Fitting a nanobody to a charged, loop-rich face of SpaI

How does a protein grip a surface made largely of loops and crowded with charges of both signs? Water already serves those charges well, and a binder has to offer something in return for each one it covers. That is the problem at this site on SpaI, from Bacillus subtilis, and our binder is a nanobody. Every structure and outcome here is a model's prediction, not an experimental result.

The target sequence is: GSTMHFTDDNENDTSETMESLIDKGKLDQVVYDDQLYHLKEKVDEDKKGKVIGAIGQTFFVDGDGKRWSEEELKEPYISNNPDEIREKKPLRYGKVYSTNEDSDAKDEIIVEFNREYYRAVLIKNEKE

The starting nanobody is: QVQLQESGGGLVQAGGSLRLSCAASGRIFRILNMGWFRKAPGKEREFVAAIRWEDGRTYYADSVKGRFAFSRDNAKNTVYLQMNSLKPEDTAVYYCVAEVIQLDEYGDEVIKEYWGQGTQVTVSS

Predicted complex (target, then binder):
């Protein structure tokens, strides 16, 4: 028979996505393992521990904040303003590491973003 | 930086033909697409034709389908727009445009859009 596993161990899970965060302009947040983290300061390599996973996605955004999907990038652009050069820059999310001080804790992780390492702190569901 | 050098514009009688060229040069890691837009006095700039570099697929505005042909020379980073059966309403400044990938100082890809200076095409009746 089936076993019902309705527990509170997923109470901090988020339905948020990387795409949605980027569309909202919340570039100081990431989603990892179904949880939301706030990116803090850049850290040196000596702060990272073991690889625990990856976000492993690259997104492209232009200067107006529009995220360009893979399908949109494949189609020739259409622009009516040649005096404004439209640059699309990468948001490259890479591997995720534990801290070198606590390899099992998930309250604080290290996220590779655009070739730099950032400390990231779990955003817990709190009273409104 | 990237430069787009256009050529081939001029004056032609209705029913005639012209061939526009556009060569891309400079700091190009990869071309994503190239295309042509045109601007006539009193009108909004409009899309004319484009080519997706990955597979060479071409796209045309309805107003030019069957009359204009877009082609490329990958070795020279150059595209051509063959314009046949020209009409007075094709009169415009034609702009070459390109989306290219450049590498920044860290080796990360950045997509940038460049425009040429434009070349005048005038079709007399």

Numbering runs sequentially along each chain, with no antibody scheme. Each mutant is made from the best design so far, the incumbent, and compared with it. At the outset, the model cannot place the nanobody on SpaI with confidence.

We begin with Y to R at position 59, in the binder's CDR2. With this change installed, the nanobody is predicted to be an inferior binder. An aromatic ring gives way to a flexible positive side chain, but neither version docks reliably, so no contacts explain the result.

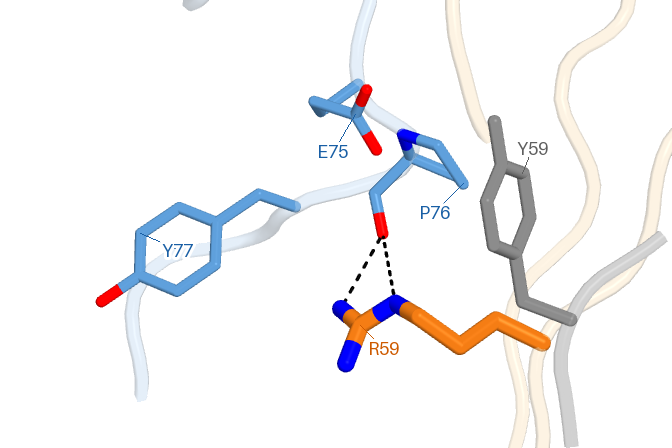
Y to R at binder position 59 near target E75, P76 and Y77, with the old side chain gray, the new one orange and target residues blue. Dashes in these pictures mark polar contacts in a single prediction; the text follows the consensus of the predictions, so the two can differ.

The next mutant combines Y to I at position 59 with two CDR3 changes, D to E at 108 and I to V at 111. By the model's reckoning, it is a weaker binder than the incumbent. The CDR3 changes are conservative, but without a dependable structure or separate tests we cannot assign blame.

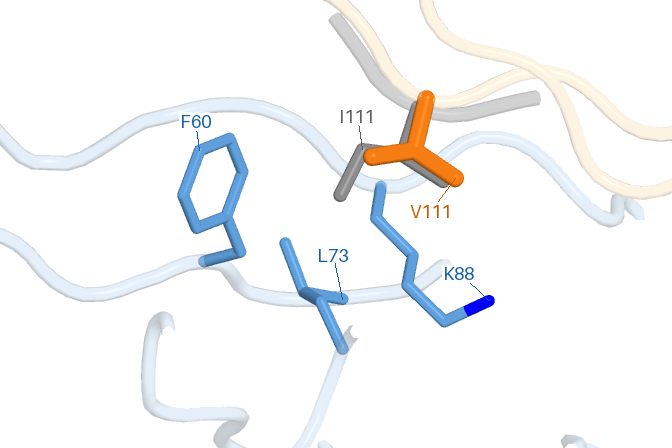
I to V at binder position 111, with target F60, L73 and K88.

Now take I to D at position 111 alone. This change is predicted to compromise affinity. The binding mode remains uncertain, so we can only guess that the position prefers a hydrocarbon to a carboxylate.

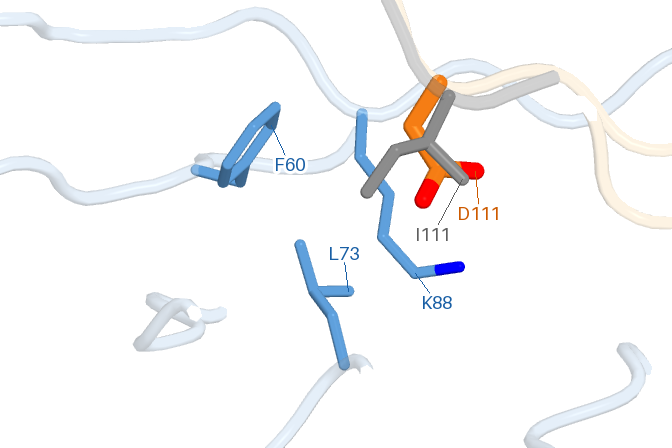
I to D at binder position 111, with target F60, L73 and K88.

Y to H at position 59 is evaluated next, and the computed call is unfavorable. Histidine keeps a ring, though a smaller and more polar one. There is still no trustworthy interface to read, and tyrosine stays.

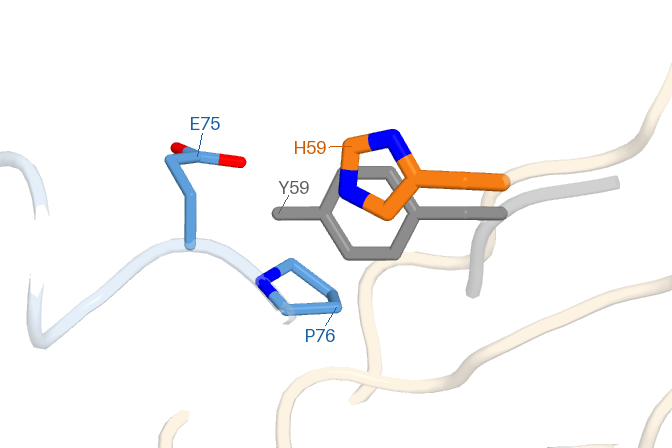
Y to H at binder position 59, with target E75 and P76.

Here is a change in each binding loop: N to T at position 33 in CDR1, R to Q at 52 in CDR2, and E to N at 113 in CDR3. With these installed, the binder is expected to be inferior. Two charges disappear, the placement stays unresolved, and the starting design remains the incumbent.

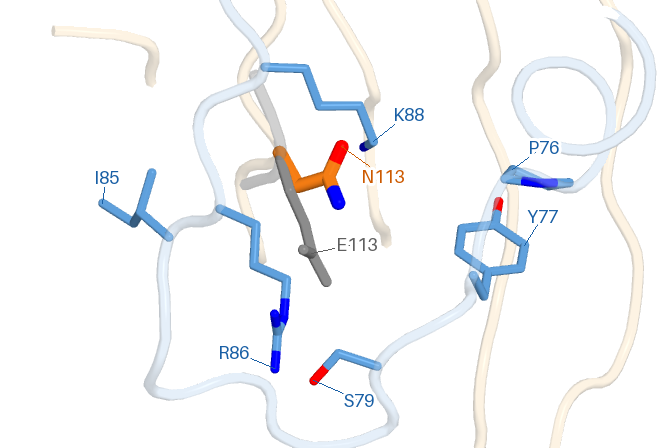
E to N at binder position 113, with target Y77, I85 and R86 among its neighbors.

Consider N to H at position 33. By the model's reckoning, this mutant is a stronger binder, and it becomes the incumbent. Where asparagine gave no settled complex, we now have an interface to inspect. The binder's H33 hydrogen bonds to the backbone of target K74 and E75 and lies against E75 and P76. Histidine plausibly suits this stretch because it offers both a flat face for packing and ring nitrogens for exposed backbone groups.

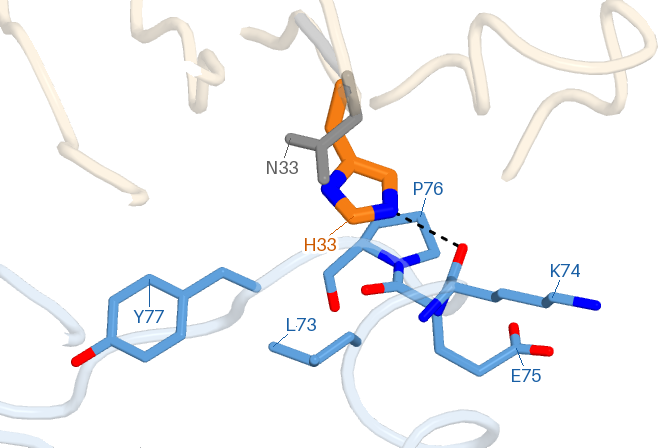
N to H at binder position 33, with target residues L73 through Y77.

On that background comes R to H at position 52. The change compromises predicted affinity. The binder's R52 forms a salt bridge with target E75, and with histidine the docking becomes uncertain again. Being shorter and mostly neutral, histidine probably cannot replace that ion pair.

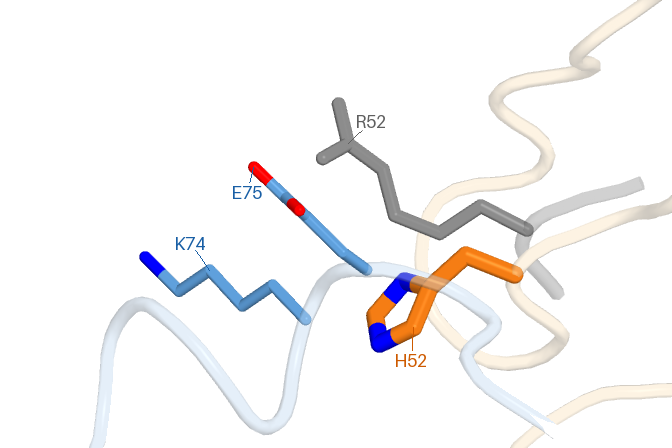
R to H at binder position 52, with target K74 and E75.

For D to S at position 55, also in CDR2, the model's call on binding is strongly unfavorable. D55 has no consistent contact with SpaI, yet the serine mutant loses its defined placement. The contacts do not explain this, though the aspartate might help shape its own loop.

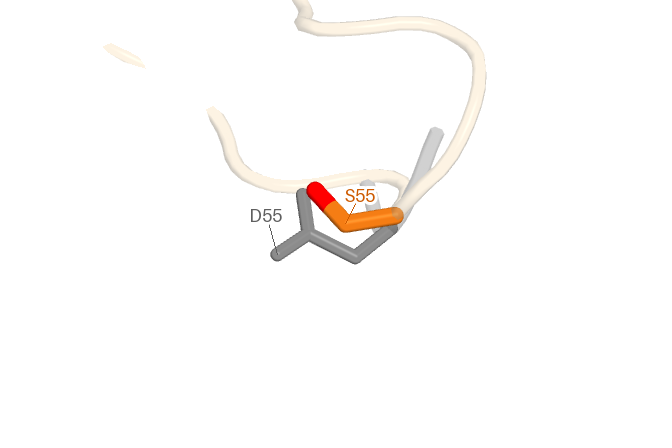
D to S at binder position 55, with no target residue near enough to draw.

With A to Q at position 50 installed, again in CDR2, the binder is predicted to be far inferior. The alanine's methyl group rests against target P76, whereas glutamine yields no reliable complex. A likely reading is that a long polar side chain does not fit so close to the proline.

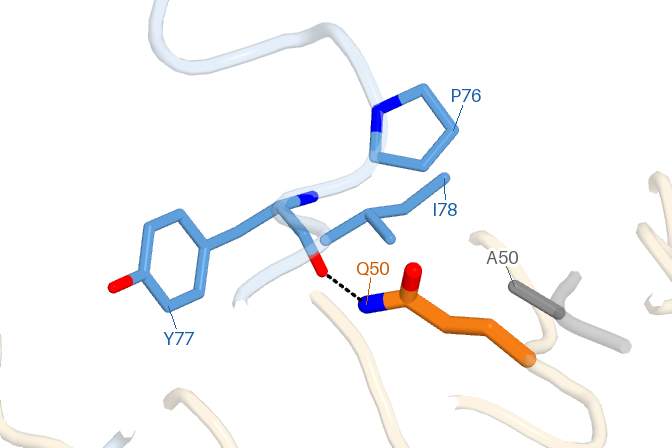
A to Q at binder position 50, with target P76, Y77 and I78.

We return to CDR1 for H to M at position 33. The model reckons this a much weaker binder than the incumbent, and can no longer seat it with confidence. Methionine offers packing surface, but its side chain cannot reproduce histidine's hydrogen bonds to the target backbone, which may be the cost.

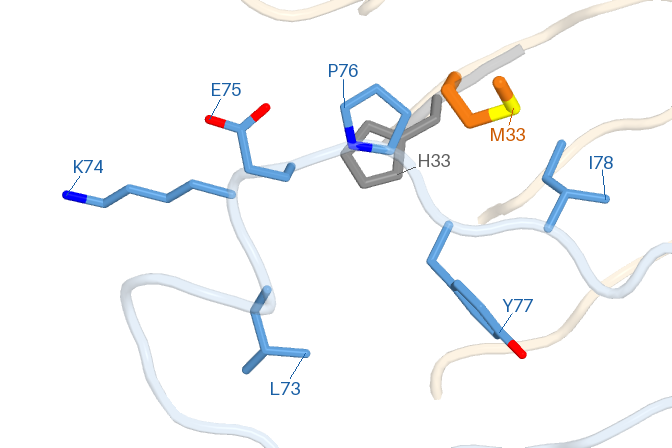
H to M at binder position 33, with target residues L73 through I78.

Another mutant carries H to F at position 33, Y to L at 59, and Y to Q at 106 in CDR3. Together they are predicted to compromise affinity severely. In the incumbent, H33 and Y59 both hydrogen bond to target E75 and touch P76, while Y106 leans on target R115 and makes a backbone hydrogen bond with it. The mutant has no dependable pose. Phenylalanine and leucine both lack polar groups, but the effects of the three changes cannot be separated here.

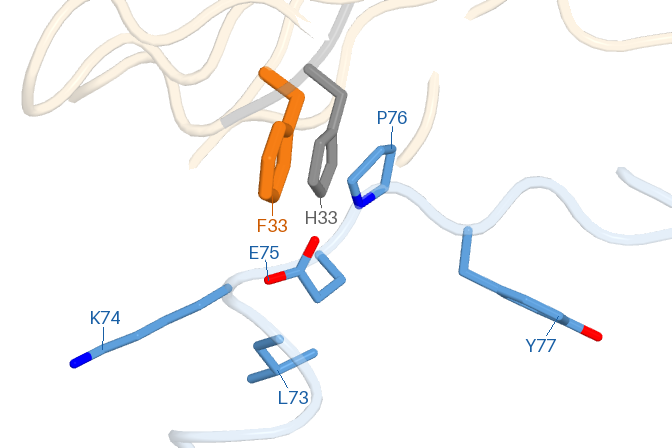
H to F at binder position 33, with target residues L73 through Y77.

What about H to Y at position 33? The computed call is strongly unfavorable, and the defined contacts with target K74, E75 and P76 give way to an uncertain placement. Tyrosine has a ring and can hydrogen bond, and the original asparagine can hydrogen bond too. So the position seems to need histidine's particular size and arrangement of polar atoms.

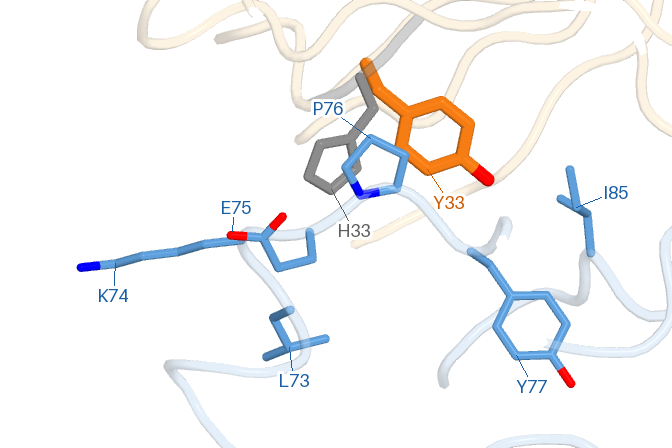
H to Y at binder position 33, with target L73 through Y77 and I85.

Over in CDR3, we have E to W at position 113. With tryptophan installed, the nanobody is predicted to be a superior binder, and the change is carried forward alongside H33. The glutamate touches target Y77 and R86, with a hydrogen bond between its backbone and that of R86. Tryptophan lies against Y77 and I85, and its broad ring is presumably a better match for that aromatic and aliphatic pair.

The interface shifts elsewhere too. Binder Y59 reaches target I78, and binder E109 gains a backbone hydrogen bond to target R92. Meanwhile binder V110 leaves target E87, and binder I111 loses its packing and backbone pairing with target K88. A design can give up hydrogen bonds and still come out ahead.

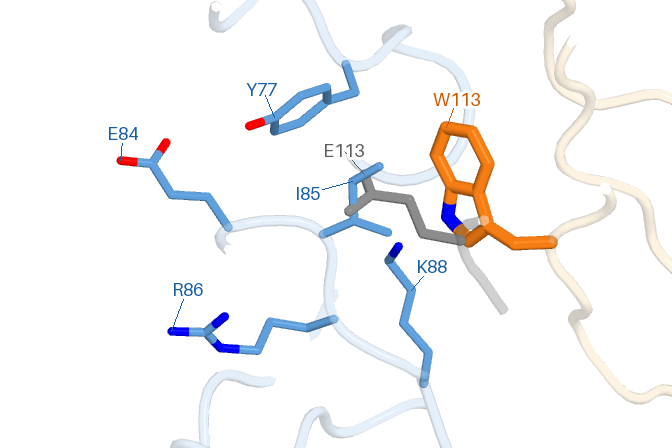
E to W at binder position 113, with target Y77, E84, I85, R86 and K88.

Next come R to K at position 52 and, in CDR3, E to L at 99 and E to D at 109. By the model's reckoning, this mutant is far weaker than the incumbent, with no secure placement. Beforehand, R52 lies along target K74, E75 and P76 and pairs with E75, E99 forms a salt bridge with target K88, and E109 has its backbone bond to target R92. Only leucine removes a charge, which makes it a suspect, but the other changes alter reach and could contribute.

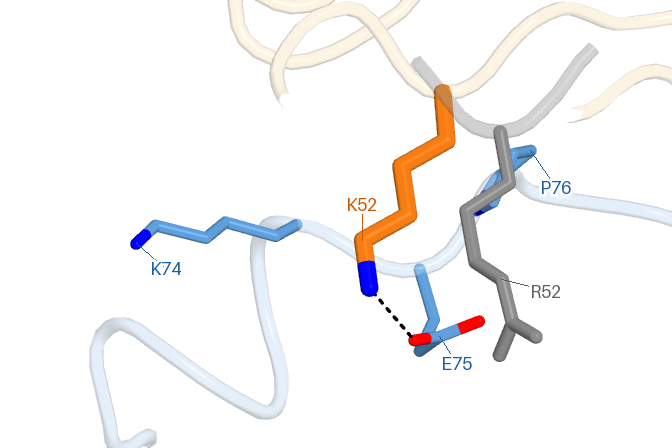
R to K at binder position 52, with target K74, E75 and P76.

E to R at position 109 reverses a charge. This change is predicted to boost affinity, giving us a new incumbent. The backbone hydrogen bond to target R92 survives, and the arginine adds packing against target F60 and a salt bridge with E70. Its length and positive tip probably let it serve both partners. Nearby, binder D104 gains a salt bridge with target R115.

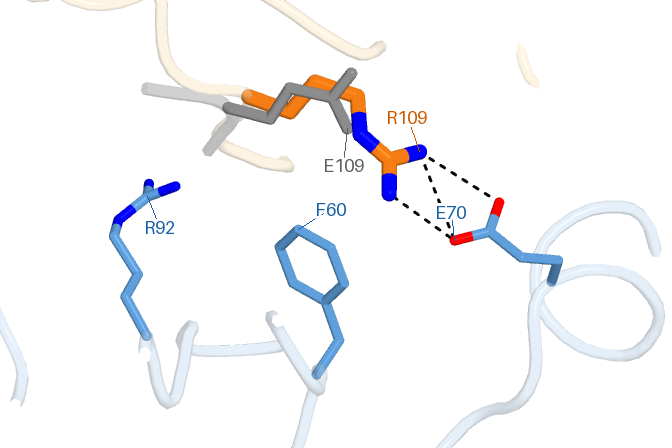
E to R at binder position 109, with target F60, E70 and R92.

E to P at position 99 is evaluated on its own, and the predicted effect on binding is strongly unfavorable. The acid that pairs with target K88 is gone, and the model cannot settle on a complex. Both mutants lacking this glutamate fare badly, suggesting that the salt bridge matters, although proline may also distort the backbone.

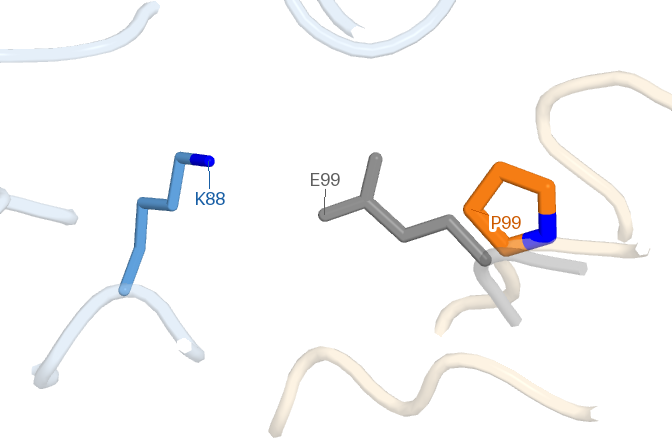
E to P at binder position 99, with target K88.

Now combine R to S at position 30 in CDR1, E to D at 54 in CDR2, and V to D at 110 in CDR3. With these installed, the binder is expected to be superior, and all three are kept. Position 30 has no lasting contact with SpaI in either form. At 54, the shorter acid keeps the packing and salt bridge with target K74 while no longer sitting close to the like charge of target E71. At 110, a valine that only grazes target F60 and R92 becomes an aspartate paired with R92. Both look like better charge matching, even though binder R52 now lies near the positive charge of target K74, but no single change can take the credit.

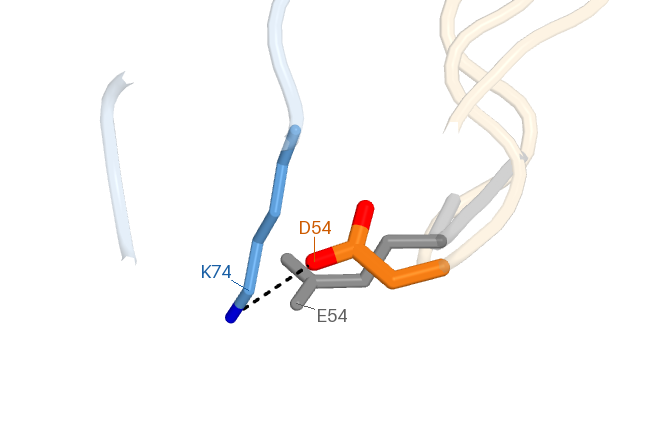
E to D at binder position 54, with target K74.

Then there is Y to Q at position 106, this time alone. By the model's reckoning, it is about as good a binder as the incumbent, which stays. Tyrosine rests against target R115; glutamine does too and adds a hydrogen bond, while binder D108 also comes to touch R115. The extra contacts bring no clear gain. This tolerance hints that the earlier mutant containing Q106 suffered from its changes at 33 or 59, though the background differs.

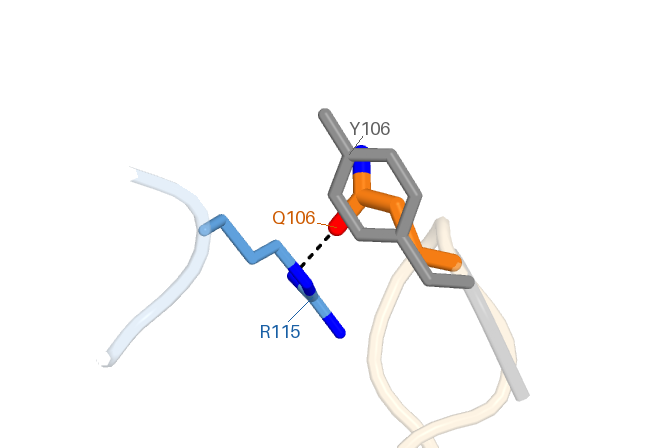
Y to Q at binder position 106, with target R115.

The best design overall therefore carries R to S at 30, N to H at 33, E to D at 54, E to R at 109, V to D at 110 and E to W at 113. It is predicted to bind far better than the start, and its modelled interface is a confident one.

Its sequence is: QVQLQESGGGLVQAGGSLRLSCAASGRIFSILHMGWFRKAPGKEREFVAAIRWDDGRTYYADSVKGRFAFSRDNAKNTVYLQMNSLKPEDTAVYYCVAEVIQLDEYGDRDIKWYWGQGTQVTVSS

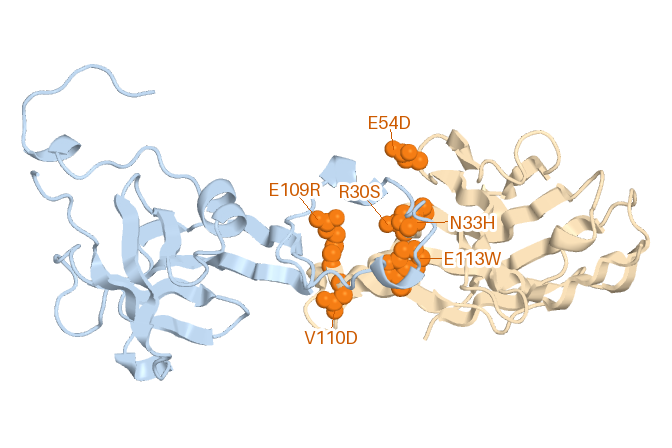
The whole final complex, with SpaI pale blue, the nanobody pale orange, and side chains that differ from the start as orange spheres.

So what does SpaI want from a binder? Along the target stretch from K74 to I78, the predictions favor a close fit: histidine at binder position 33 to meet the backbone, a small alanine at 50 against P76, and arginine at 52 and tyrosine at 59 to engage E75. For the target's Y77 and I85, they favor a large aromatic at 113. In the final model, binder I111 covers target F60 and L73, and the framework's F37 and F47 add nonpolar contacts that no mutant tests.

Around this packing, the predictions favor charges matched to individual partners. That means arginine at binder position 109 for target E70, and acids at 54, 99 and 110 for target K74, K88 and R92 respectively, with the evidence for 54 and 110 coming only from a combined mutant. Position 106 accepts tyrosine or glutamine. The things to avoid, on these predictions, are replacing the binder's H33, R52 or Y59, adding bulk at 50, putting an acid at 111, removing the one at 99, and assuming that a residue such as D55 is free to change because it makes no steady contact with the target.